# Mutating a minibinder against ALKBH2

Our target is the DNA oxidative demethylase ALKBH2 from Araneus ventricosus.

Target sequence: MPRKIAGFGEDGIQYTFSRKTFVAKPWTPVLRLLKENAETFLPDGQLYNYALVNLYKDGTHSISPHKDDEKDLDPLSPIVSFSFGVERKIIFRRKGYKKIEINLEHGSTLVMKPPTNNFWTHEIPKQKNVVDARINVTFRTILM

Starting minibinder: MKTIEIPLNDNAKKIAEDIYKKVLKEKKEPLYVEYIDKKGKRIIYIVFAKIGGKPYLIKFIPVN

Computed backbone of the complex, before any changes:
């Protein structure tokens, strides 16, 4: 089981994952607070309109190497990710470069600025010794 | 790839921003990632290529 996901965003926003399209649920009060915090990393006047919530039940849940480079995403917008719960490792990879590993601690924020997603993949590998859950909230700007 | 660690003082913050502006303008700096822990301490990871074709990882680390 790779992980469980839920999408939240502005009215009418949809996202597609694994060939399934999800209509975004309305923002909750907690997600609005996180959205406002995430927006402090954007250039003045820019806003996020979409958040993906990921639940990693334990170390058997993972995400394979990928880029966040879908056509619908604004390529000039940073991606801001908040982590809660157990620590998990993220790995950035590019052919010909040594990998970069970052431990995503509870309460941490990861900011991926352009053009990172054009050149580097990232993944959260399985971690056998992890028995507790992690929740990730990732903010993105969907082009309309 | 060689790693260079730099304390993130005020001058280093300006340097990191100047590097990022070059990444956007020239499309030569392939990675820019920030990590901020629960205490607000920040690490900036920058990878660039093209000083003699060799890549470097620059880490700006908290000054504590």
């Amino acid at each position: 089981m790779p992980r469980k996901i839920a999408g939240f965003g502005e009215d009418g926003i949809q996202y597609t994952f694994s060939r399934k399209t999800f209509v975004a649920k309305p923002w909750t009060p907690v997600l609005r607070l996180l959205k406002e915090n995430a927006e402090t990393f954007l250039p003045d006047g820019q806003l996020y309109n979409y958040a993906l919530v990921n639940l990693y039940k334990d170390g058997t849940h993972s995400i394979s190497p990928h880029k966040d480079d879908e056509k619908d995403l604004d390529p000039l917008s940073p991606i801001v990710s908040f982590s809660f719960g157990v620590e998990r490792k993220i790995i950035f990879r590019r052919k010909g470069y040594k990998k970069i590993e970052i431990n995503l601690e509870h309460g941490s924020t990861l900011v991926m600025k352009p053009p990172t997603n054009n050149f580097w993949t990232h993944e959260i590998p399985k971690q056998k010794n992890v028995v507790d859950a992690r929740i990730n909230v990732t903010f993105r700007t969907i082009l309309m | 790839m060689k790693t260079i660690e730099i304390p993130l003082n005020d001058n280093a913050k300006k340097i990191a921003e100047d590097i990022y502006k070059k990444v956007l303008k020239e499309k030569k700096e392939p990675l820019y990632v920030e990590y901020i822990d629960k205490k607000g301490k920040r690490i900036i990871y920058i990878v660039f290529a093209k000083i003699g074709g060799k890549p470097y990882l620059i880490k700006f680390i908290p000054v504590n």

Every structure and every shift in binding here comes from computation, not from experiment.

## Strand 2 and the neighboring strands

We begin with Pro30Asn, and predicted binding is essentially unchanged. In the loop before the binder's second strand, proline only grazes the target's Pro115, Thr116 and Trp120. Asparagine does much the same and also brushes target Phe119. Little seems to depend on the proline ring here, and the starting design remains the current lead.

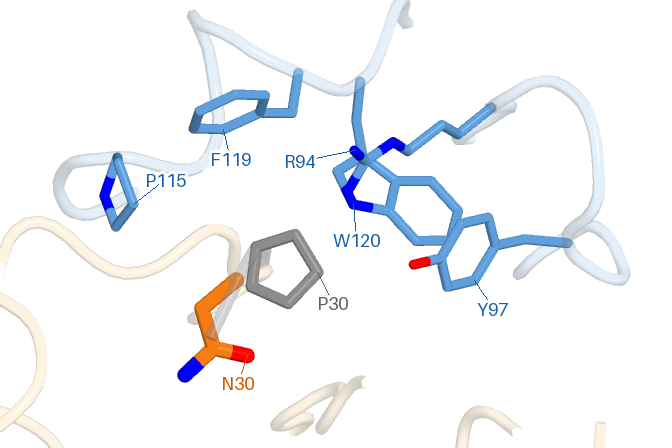
Pro30Asn, with the old side chain in gray, the new one in orange, and target Arg94, Tyr97, Pro115, Phe119 and Trp120 in blue. These views use one predicted model apiece and draw its polar contacts as dashes; some don't hold up in repeat predictions, and the text doesn't count them.

Our next candidate carries Ala49Glu, and predicted binding is stronger. The alanine, on binder strand 3, lightly touches the target's Tyr97, while the glutamate finds no lasting partner. A negative charge may suit the nearby target loop, which carries Arg94 and Lys98, but no direct contact explains the gain. This candidate becomes the current lead.

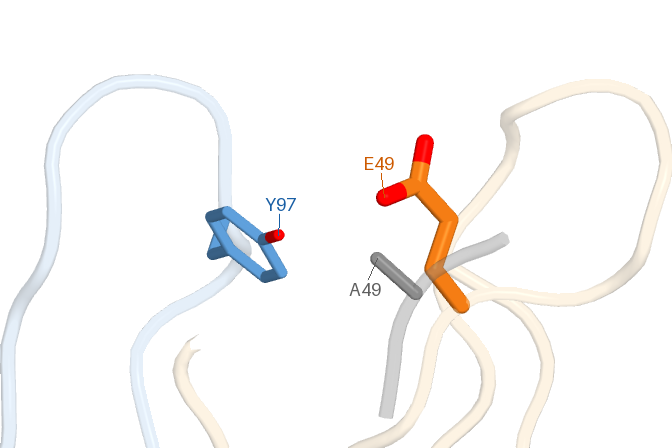
Ala49Glu beside the target's Tyr97.

With Leu31Arg, predicted binding is far weaker. This strand 2 leucine nestles among the target's Phe92, Ile100, Thr116 and Trp120, a largely nonpolar patch. The arginine version cannot be placed reliably, so we have no new contacts to read. A likely reason is the cost of burying a charge among those side chains. We keep leucine.

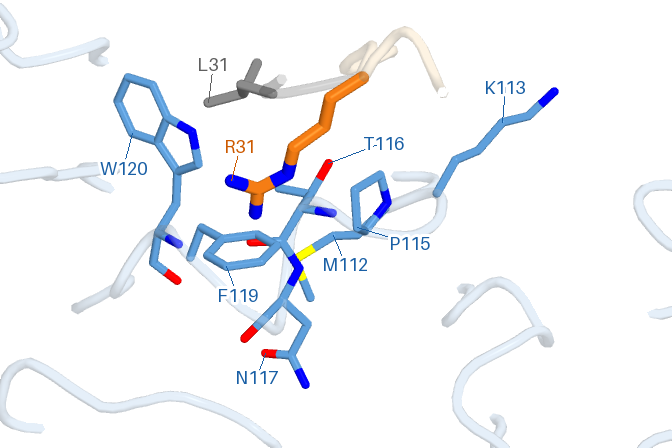
Leu31Arg laid onto the earlier design's pose, near target Met112, Lys113, Thr116, Phe119 and Trp120.

Now take Tyr35Asn with Lys38Tyr: predicted binding is again much weaker. In the current lead, Tyr35 on strand 2 lies against target Ile102, Asn103, Leu104, Ser108 and Leu110, and hydrogen-bonds to the backbone of Asn103 and Glu105. The binder's Lys38, in the following loop, rests on target Gly107. The candidate has no dependable bound arrangement. Asparagine is probably too small and polar to replace the ring, though we cannot separate the two mutations, and neither is kept.

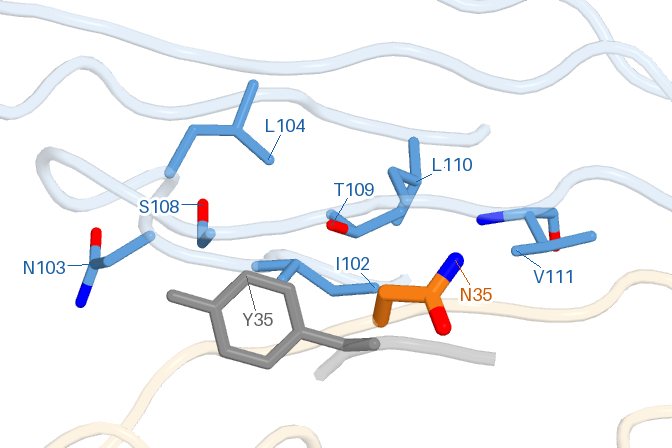
Tyr35Asn overlaid on the earlier pose, with target Ile102, Asn103, Leu104, Ser108 and Leu110.

Leu31Tyr gives weaker predicted binding. Tyrosine reaches the same target residues as leucine, Phe92, Ile100, Thr116 and Trp120, so the contacts alone don't explain the loss. Taken with the arginine result, it suggests that this patch prefers a compact, wholly nonpolar side chain. Leucine stays.

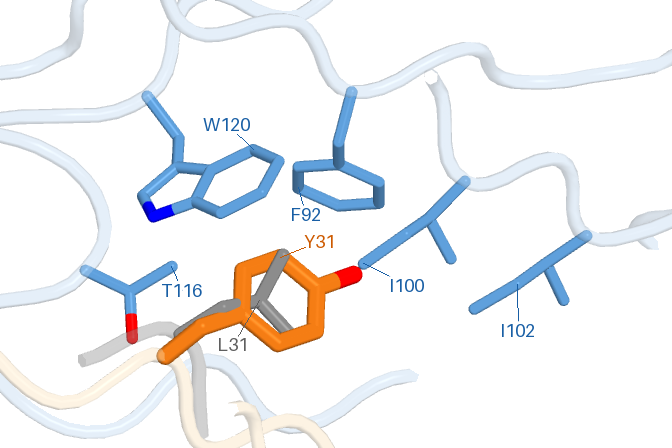
Leu31Tyr among the target's Phe92, Ile100, Ile102, Thr116 and Trp120.

The next candidate combines Leu24Ile, Tyr45Asp and Pro55Ser, and its predicted binding is far weaker. Beforehand, the binder's helical Leu24 meets target Pro115, its Tyr45 on strand 3 covers target Ile100 and Ile102, and its Pro55 on strand 4 leans on target Tyr97. Afterward, no trustworthy complex emerges. Aspartate facing two isoleucines is a natural suspect, but any of the three mutations could contribute. We set them all aside.

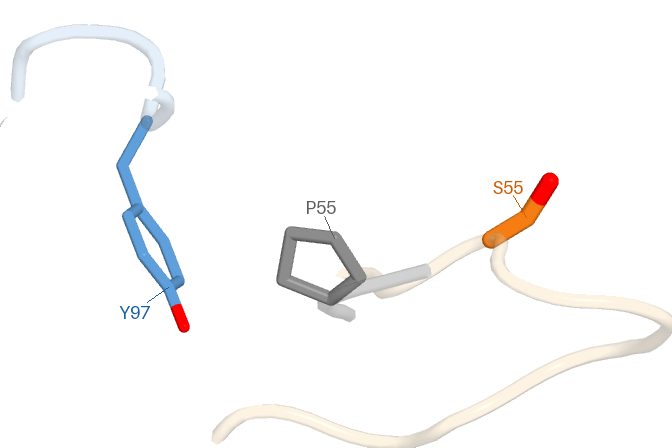
Pro55Ser superimposed on the earlier pose, next to target Tyr97.

On its own, Pro55Gly makes predicted binding weaker. The proline ring sits against the target's Tyr97, as prolines often do with aromatic rings, whereas glycine hardly reaches it. Glycine also frees the backbone, so the cost may come from lost contact, lost rigidity or both. The current lead keeps its proline.

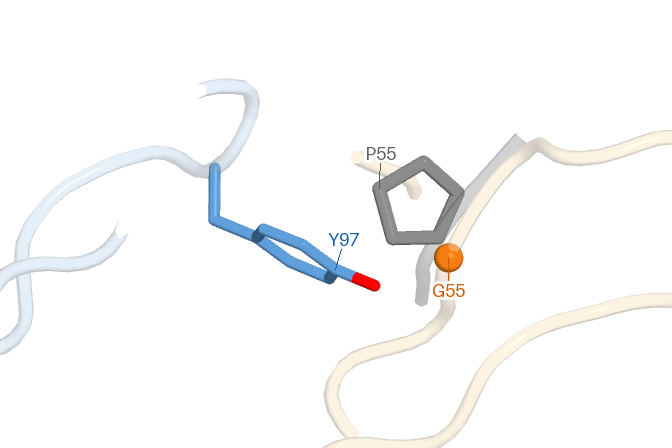
Pro55Gly and the target's Tyr97.

## The helix and the sheet

Predicted binding is stronger when we pair Lys13Tyr with Val23Leu. Both positions lie in the binder's helix, and neither holds a contact with the target before or after. Elsewhere, binder Tyr35 loses its close fit against target Asn103, which hardly explains a gain. The effect may work through the binder's own fold, and we cannot credit either mutation alone. Both join Ala49Glu in the current lead.

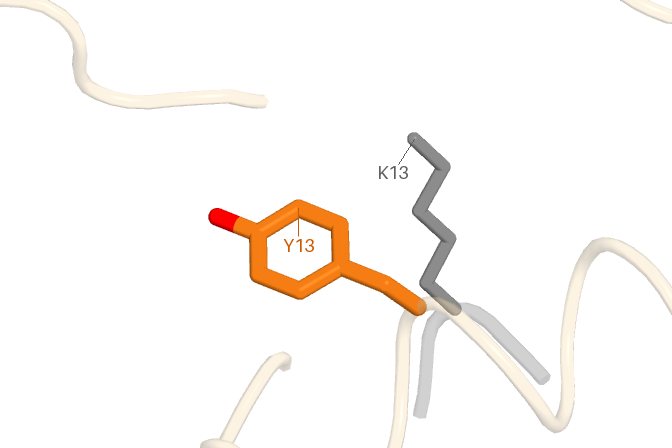
Lys13Tyr, with no target residue close enough to be drawn.

Ile15Leu with Ile46Leu leaves predicted binding about where it was. These binder positions, in the helix and strand 3, have no persistent contact with the target in either form. Moving a side chain's branch point preserves its size and greasiness, which may be why so little happens. The current lead stands.

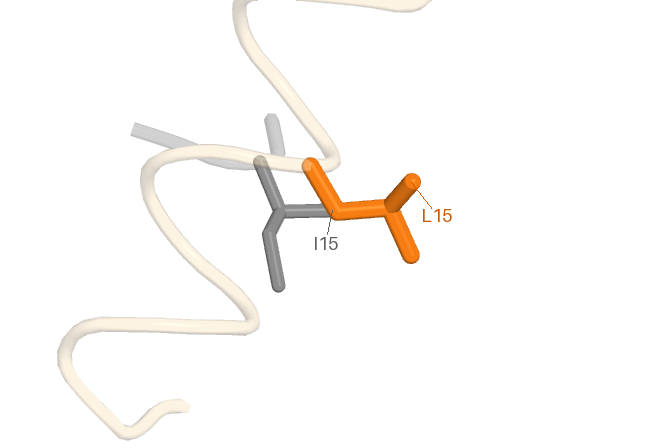
Ile15Leu, with no target residue within drawing distance.

For Tyr32Phe, Tyr35Phe and Ile44Lys together, predicted binding is far weaker. The binder's Tyr32 lies against target Lys113, and its backbone hydrogen-bonds to Lys113 and Thr116. Binder Tyr35 hydrogen-bonds to target Asn103 and Glu105, while Ile44 on binder strand 3 has no regular target partner. The candidate's placement is too uncertain to read. Phenylalanine keeps each ring but lacks the hydroxyl that Tyr35 bonds through, and lysine might unsettle the binder's fold. Either could matter, and we keep none of the three.

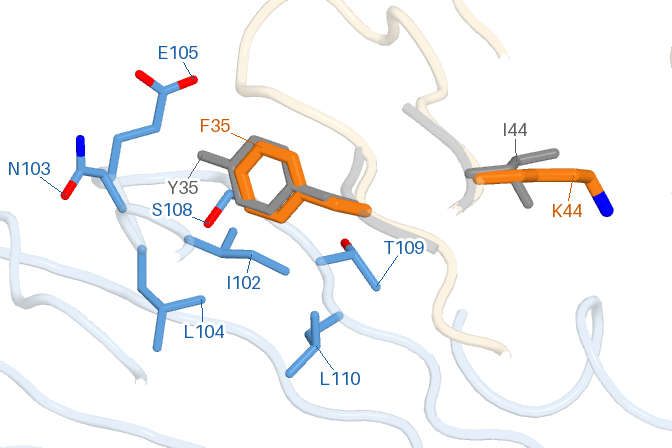
Tyr35Phe and Ile44Lys, shown with target Ile102, Asn103, Leu104, Glu105 and Leu110.

Next come Thr3Glu, Ile6Val and Lys28Gln, with no appreciable change in predicted binding. None of the original residues engages the target. The new Glu3, on binder strand 1, just reaches target Lys98, while Val6 on that strand and Gln28 in a loop remain uninvolved. A salt bridge also appears between binder Glu34 and target Lys113, yet it brings no evident net benefit. We stay with the current lead.

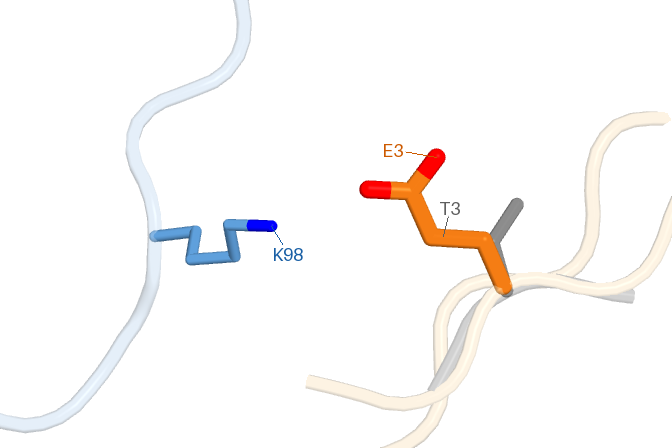
Thr3Glu near the target's Lys98.

Tyr20Ala, Asp37Thr and Pro55Asn make predicted binding much weaker. From the binder's helix, Tyr20 lies against target Lys113 and Pro114 and hydrogen-bonds to the Pro114 backbone, and alanine gives all that up. Threonine at binder position 37 removes a negative charge close to target Glu105. Binder Asn55 still meets target Tyr97 and adds a hydrogen bond to the Gly96 backbone. The binder even gains a salt bridge from Glu34 to target Lys113 and a hydrogen bond from Tyr35 to target Ser108. Losing Tyr20 plausibly outweighs all this, although that mutation is not isolated. The candidate is dropped.

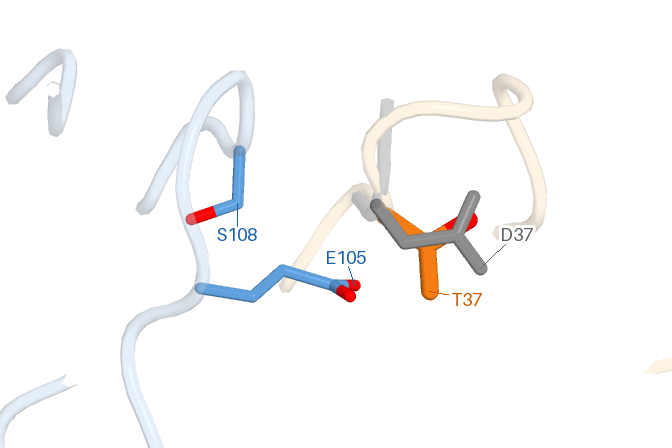
Asp37Thr with the target's Glu105 and Ser108.

When Lys28Gln and Ile46Leu return as a pair, predicted binding holds level. Neither the loop position nor the strand 3 position engages the target, before or after. Binder Glu34 does settle against target Val111, to no obvious effect. Both mutations again look tolerated, but neither is carried forward.

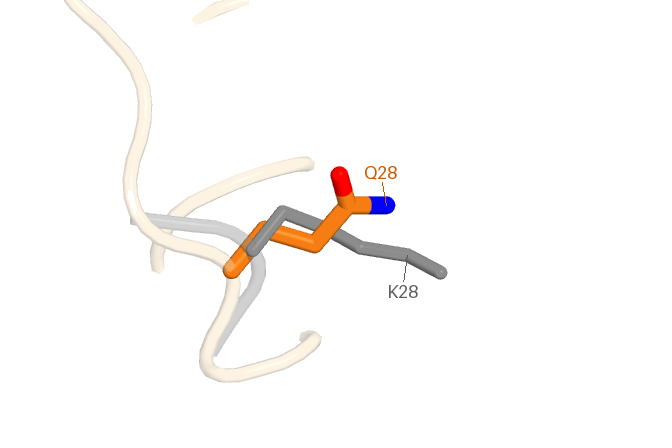
Lys28Gln, with no target residue near enough to show.

## The strand pairing and its surroundings

With Tyr32Ser and Asp37Gln, at opposite ends of binder strand 2, predicted binding is far weaker. In the current lead, Tyr32 pairs its backbone with target Lys113 and lies against that residue, while Asp37 sits near the like-charged target Glu105. The candidate finds no convincing position on the target. Since glutamine should ease that repulsion, suspicion falls on serine, which offers less surface than tyrosine and favors a strand less. That remains an inference, and we keep neither.

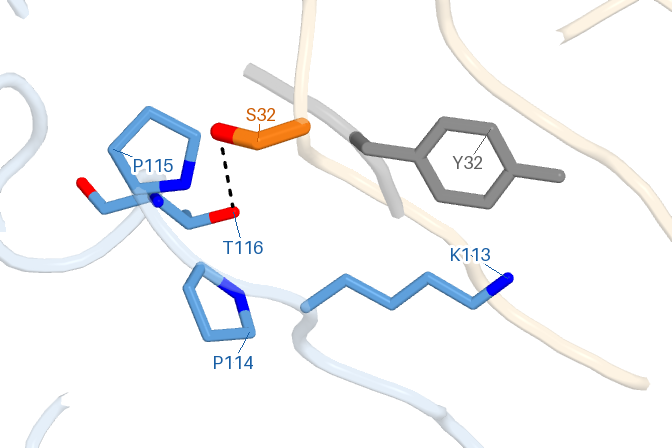
Tyr32Ser alongside target Lys113, Pro114, Pro115 and Thr116.

Combining Tyr32Leu, Glu34Leu and Tyr45Ala also gives far weaker predicted binding. Originally, binder Tyr32 and Glu34 pair their backbones with target Lys113 and Val111. Now the binder shifts. Its Leu32 occupies the target's Phe92, Ile100, Thr116 and Trp120 patch, largely displacing its own Leu31. Its Leu34 meets target Phe92, Leu110 and Met112, and its Val33 takes over the pairing with Lys113. In effect, the strand slips by one residue, perhaps because the new leucines compete for the nonpolar surface. Binder Ala45 also loses the tyrosine's hold on target Ile100 and Ile102, so the slip may be only part of the cost. The current lead is unchanged.

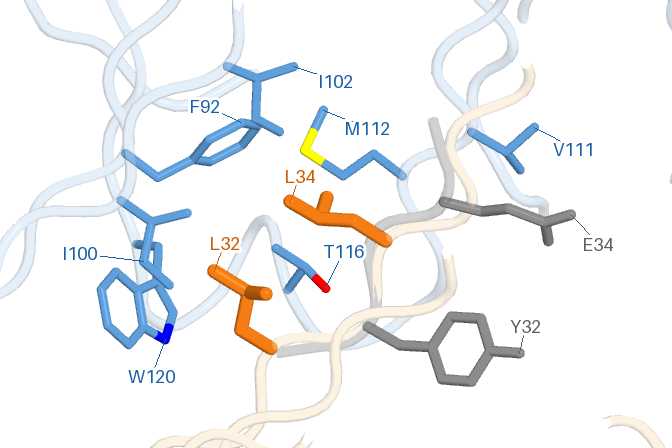
Tyr32Leu and Glu34Leu, with target Phe92, Ile100, Val111, Met112, Thr116 and Trp120.

Now consider Ala12Gly, Arg42Lys and Lys50Gly, for which predicted binding is stronger. Of these helix and strand 3 residues, only Arg42 skims the target, at Phe41, and none of the replacements keeps a contact. Elsewhere, target Ile100 gains binder Val47 and Leu57 as neighbors and loses Leu31, while binder Tyr20 eases away from target Pro114. A subtle reseating may help, but the contacts give no clear explanation and single out no mutation. All three enter the current lead.

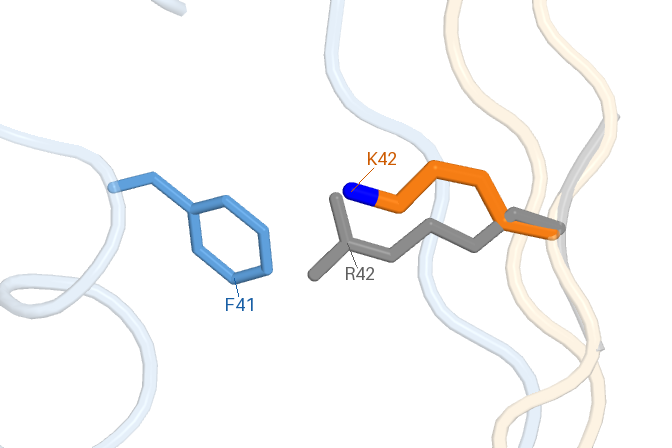
Arg42Lys near the target's Phe41.

Predicted binding becomes much weaker with Lys38Gly and Tyr45Val. The binder's loop lysine rests on target Gly107, whereas glycine only skims His106, Gly107 and Ser108. On strand 3, the tyrosine spans target Ile100 and Ile102, whereas valine scarcely reaches Ile100. Valine is nonpolar and well suited to a strand, so reach may be what it lacks, though the loop mutation could share the blame. We take neither forward.

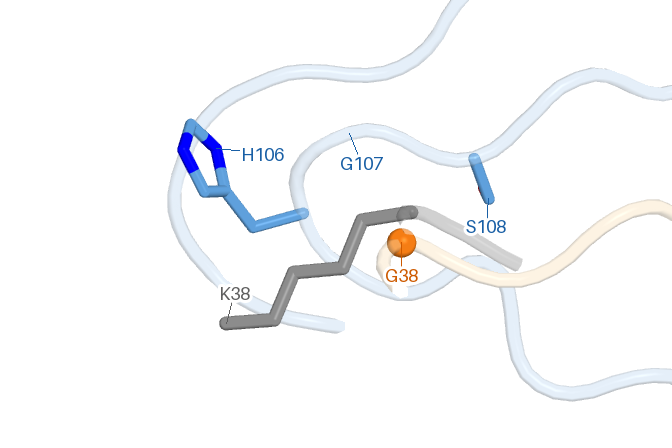
Lys38Gly beside target His106, Gly107 and Ser108.

A candidate with Tyr32Thr and Glu34Lys shows far weaker predicted binding. The original binder residues lie against target Lys113 and Val111 and pair with their backbones, but the mutant yields no reliable complex. In principle, the new residues could make the same backbone bonds, which points to the side chains. Threonine removes the ring beside target Lys113, and lysine may bring a repelling charge near it. Both mutations are discarded.

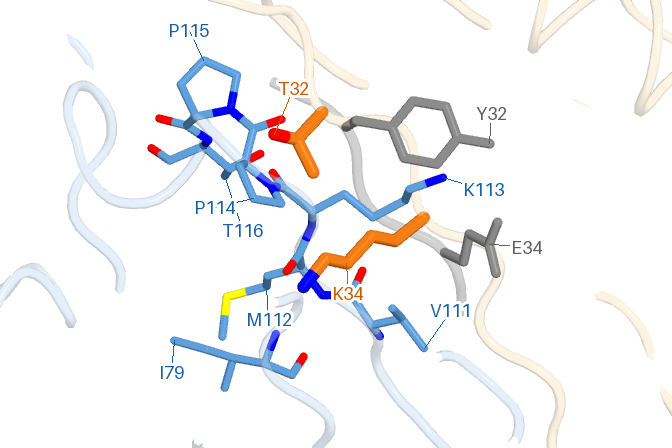
Glu34Lys and Tyr32Thr laid onto the earlier pose, with target Val111, Met112, Lys113, Pro114 and Thr116.

Met1Asp, Tyr20Lys and Asp37Leu together leave predicted binding much weaker. The binder's Met1 lies along target Lys98, and aspartate loses that contact despite its complementary charge. Binder Tyr20 meets target Lys113 and bonds to the Pro114 backbone, while lysine there sets one positive charge beside another. Binder Leu37, like the aspartate before it, touches the target only lightly. The binder shifts, and its Tyr35 loses a hydrogen bond to target Glu105. Tyr20Lys is a plausible but unproven culprit, and the current lead stays.

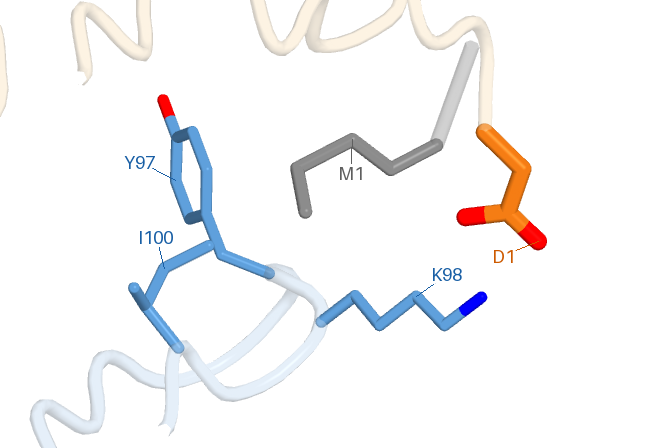
Met1Asp with the target's Tyr97, Lys98 and Ile100.

## The interface as a whole

The best design overall carries Ala12Gly, Lys13Tyr, Val23Leu, Arg42Lys, Ala49Glu and Lys50Gly. Its predicted binding is far stronger than that of the starting design, and its interface is modelled with confidence.

Final sequence: MKTIEIPLNDNGYKIAEDIYKKLLKEKKEPLYVEYIDKKGKKIIYIVFEGIGGKPYLIKFIPVN

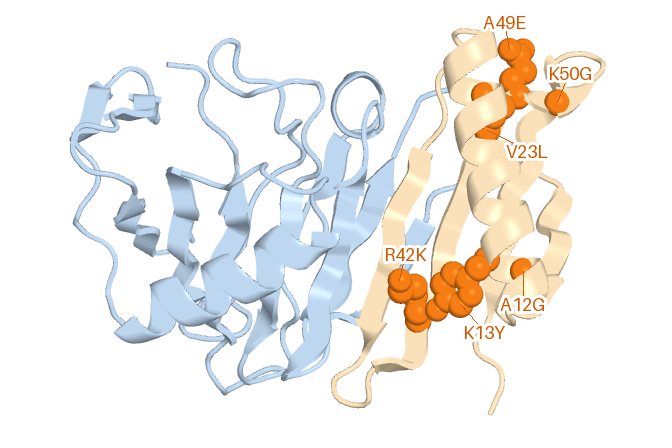
The whole final complex, with the target in pale blue, the binder in pale orange and the side chains that differ from the start as orange spheres.

So what does this target want? The predictions favor a binder strand that pairs with the target's own, joining the backbones of binder Tyr32, Glu34 and Ile36 to target Lys113, Val111 and Thr109. Along it, they favor a compact nonpolar Leu31 against target Phe92 and Trp120, with binder Val33 nearby on target Leu110. Binder Tyr35 offers a ring to the target's Ile102 and Leu104 and a hydroxyl to its Asn103 and Glu105.

Around that strand, the predictions favor proline at binder position 55, against target Tyr97. They also favor keeping the binder's tyrosines at 20 and 32, beside target Lys113, and at 45, across target Ile100 and Ile102. At the rim, binder Glu29 forms a salt bridge with target Arg94, though no candidate tests it. The case for Leu31 and Pro55 rests on single mutations, while the case for each tyrosine comes from combinations and is less certain.

The predictions argue against putting charges on the nonpolar patches, shrinking the contacting rings, placing lysine near target Lys113, or adding nonpolar residues that could let the strand slip. Every predicted gain comes from mutations with little or no direct target contact, so the favored approach is to preserve the central contacts and vary the scaffold around them.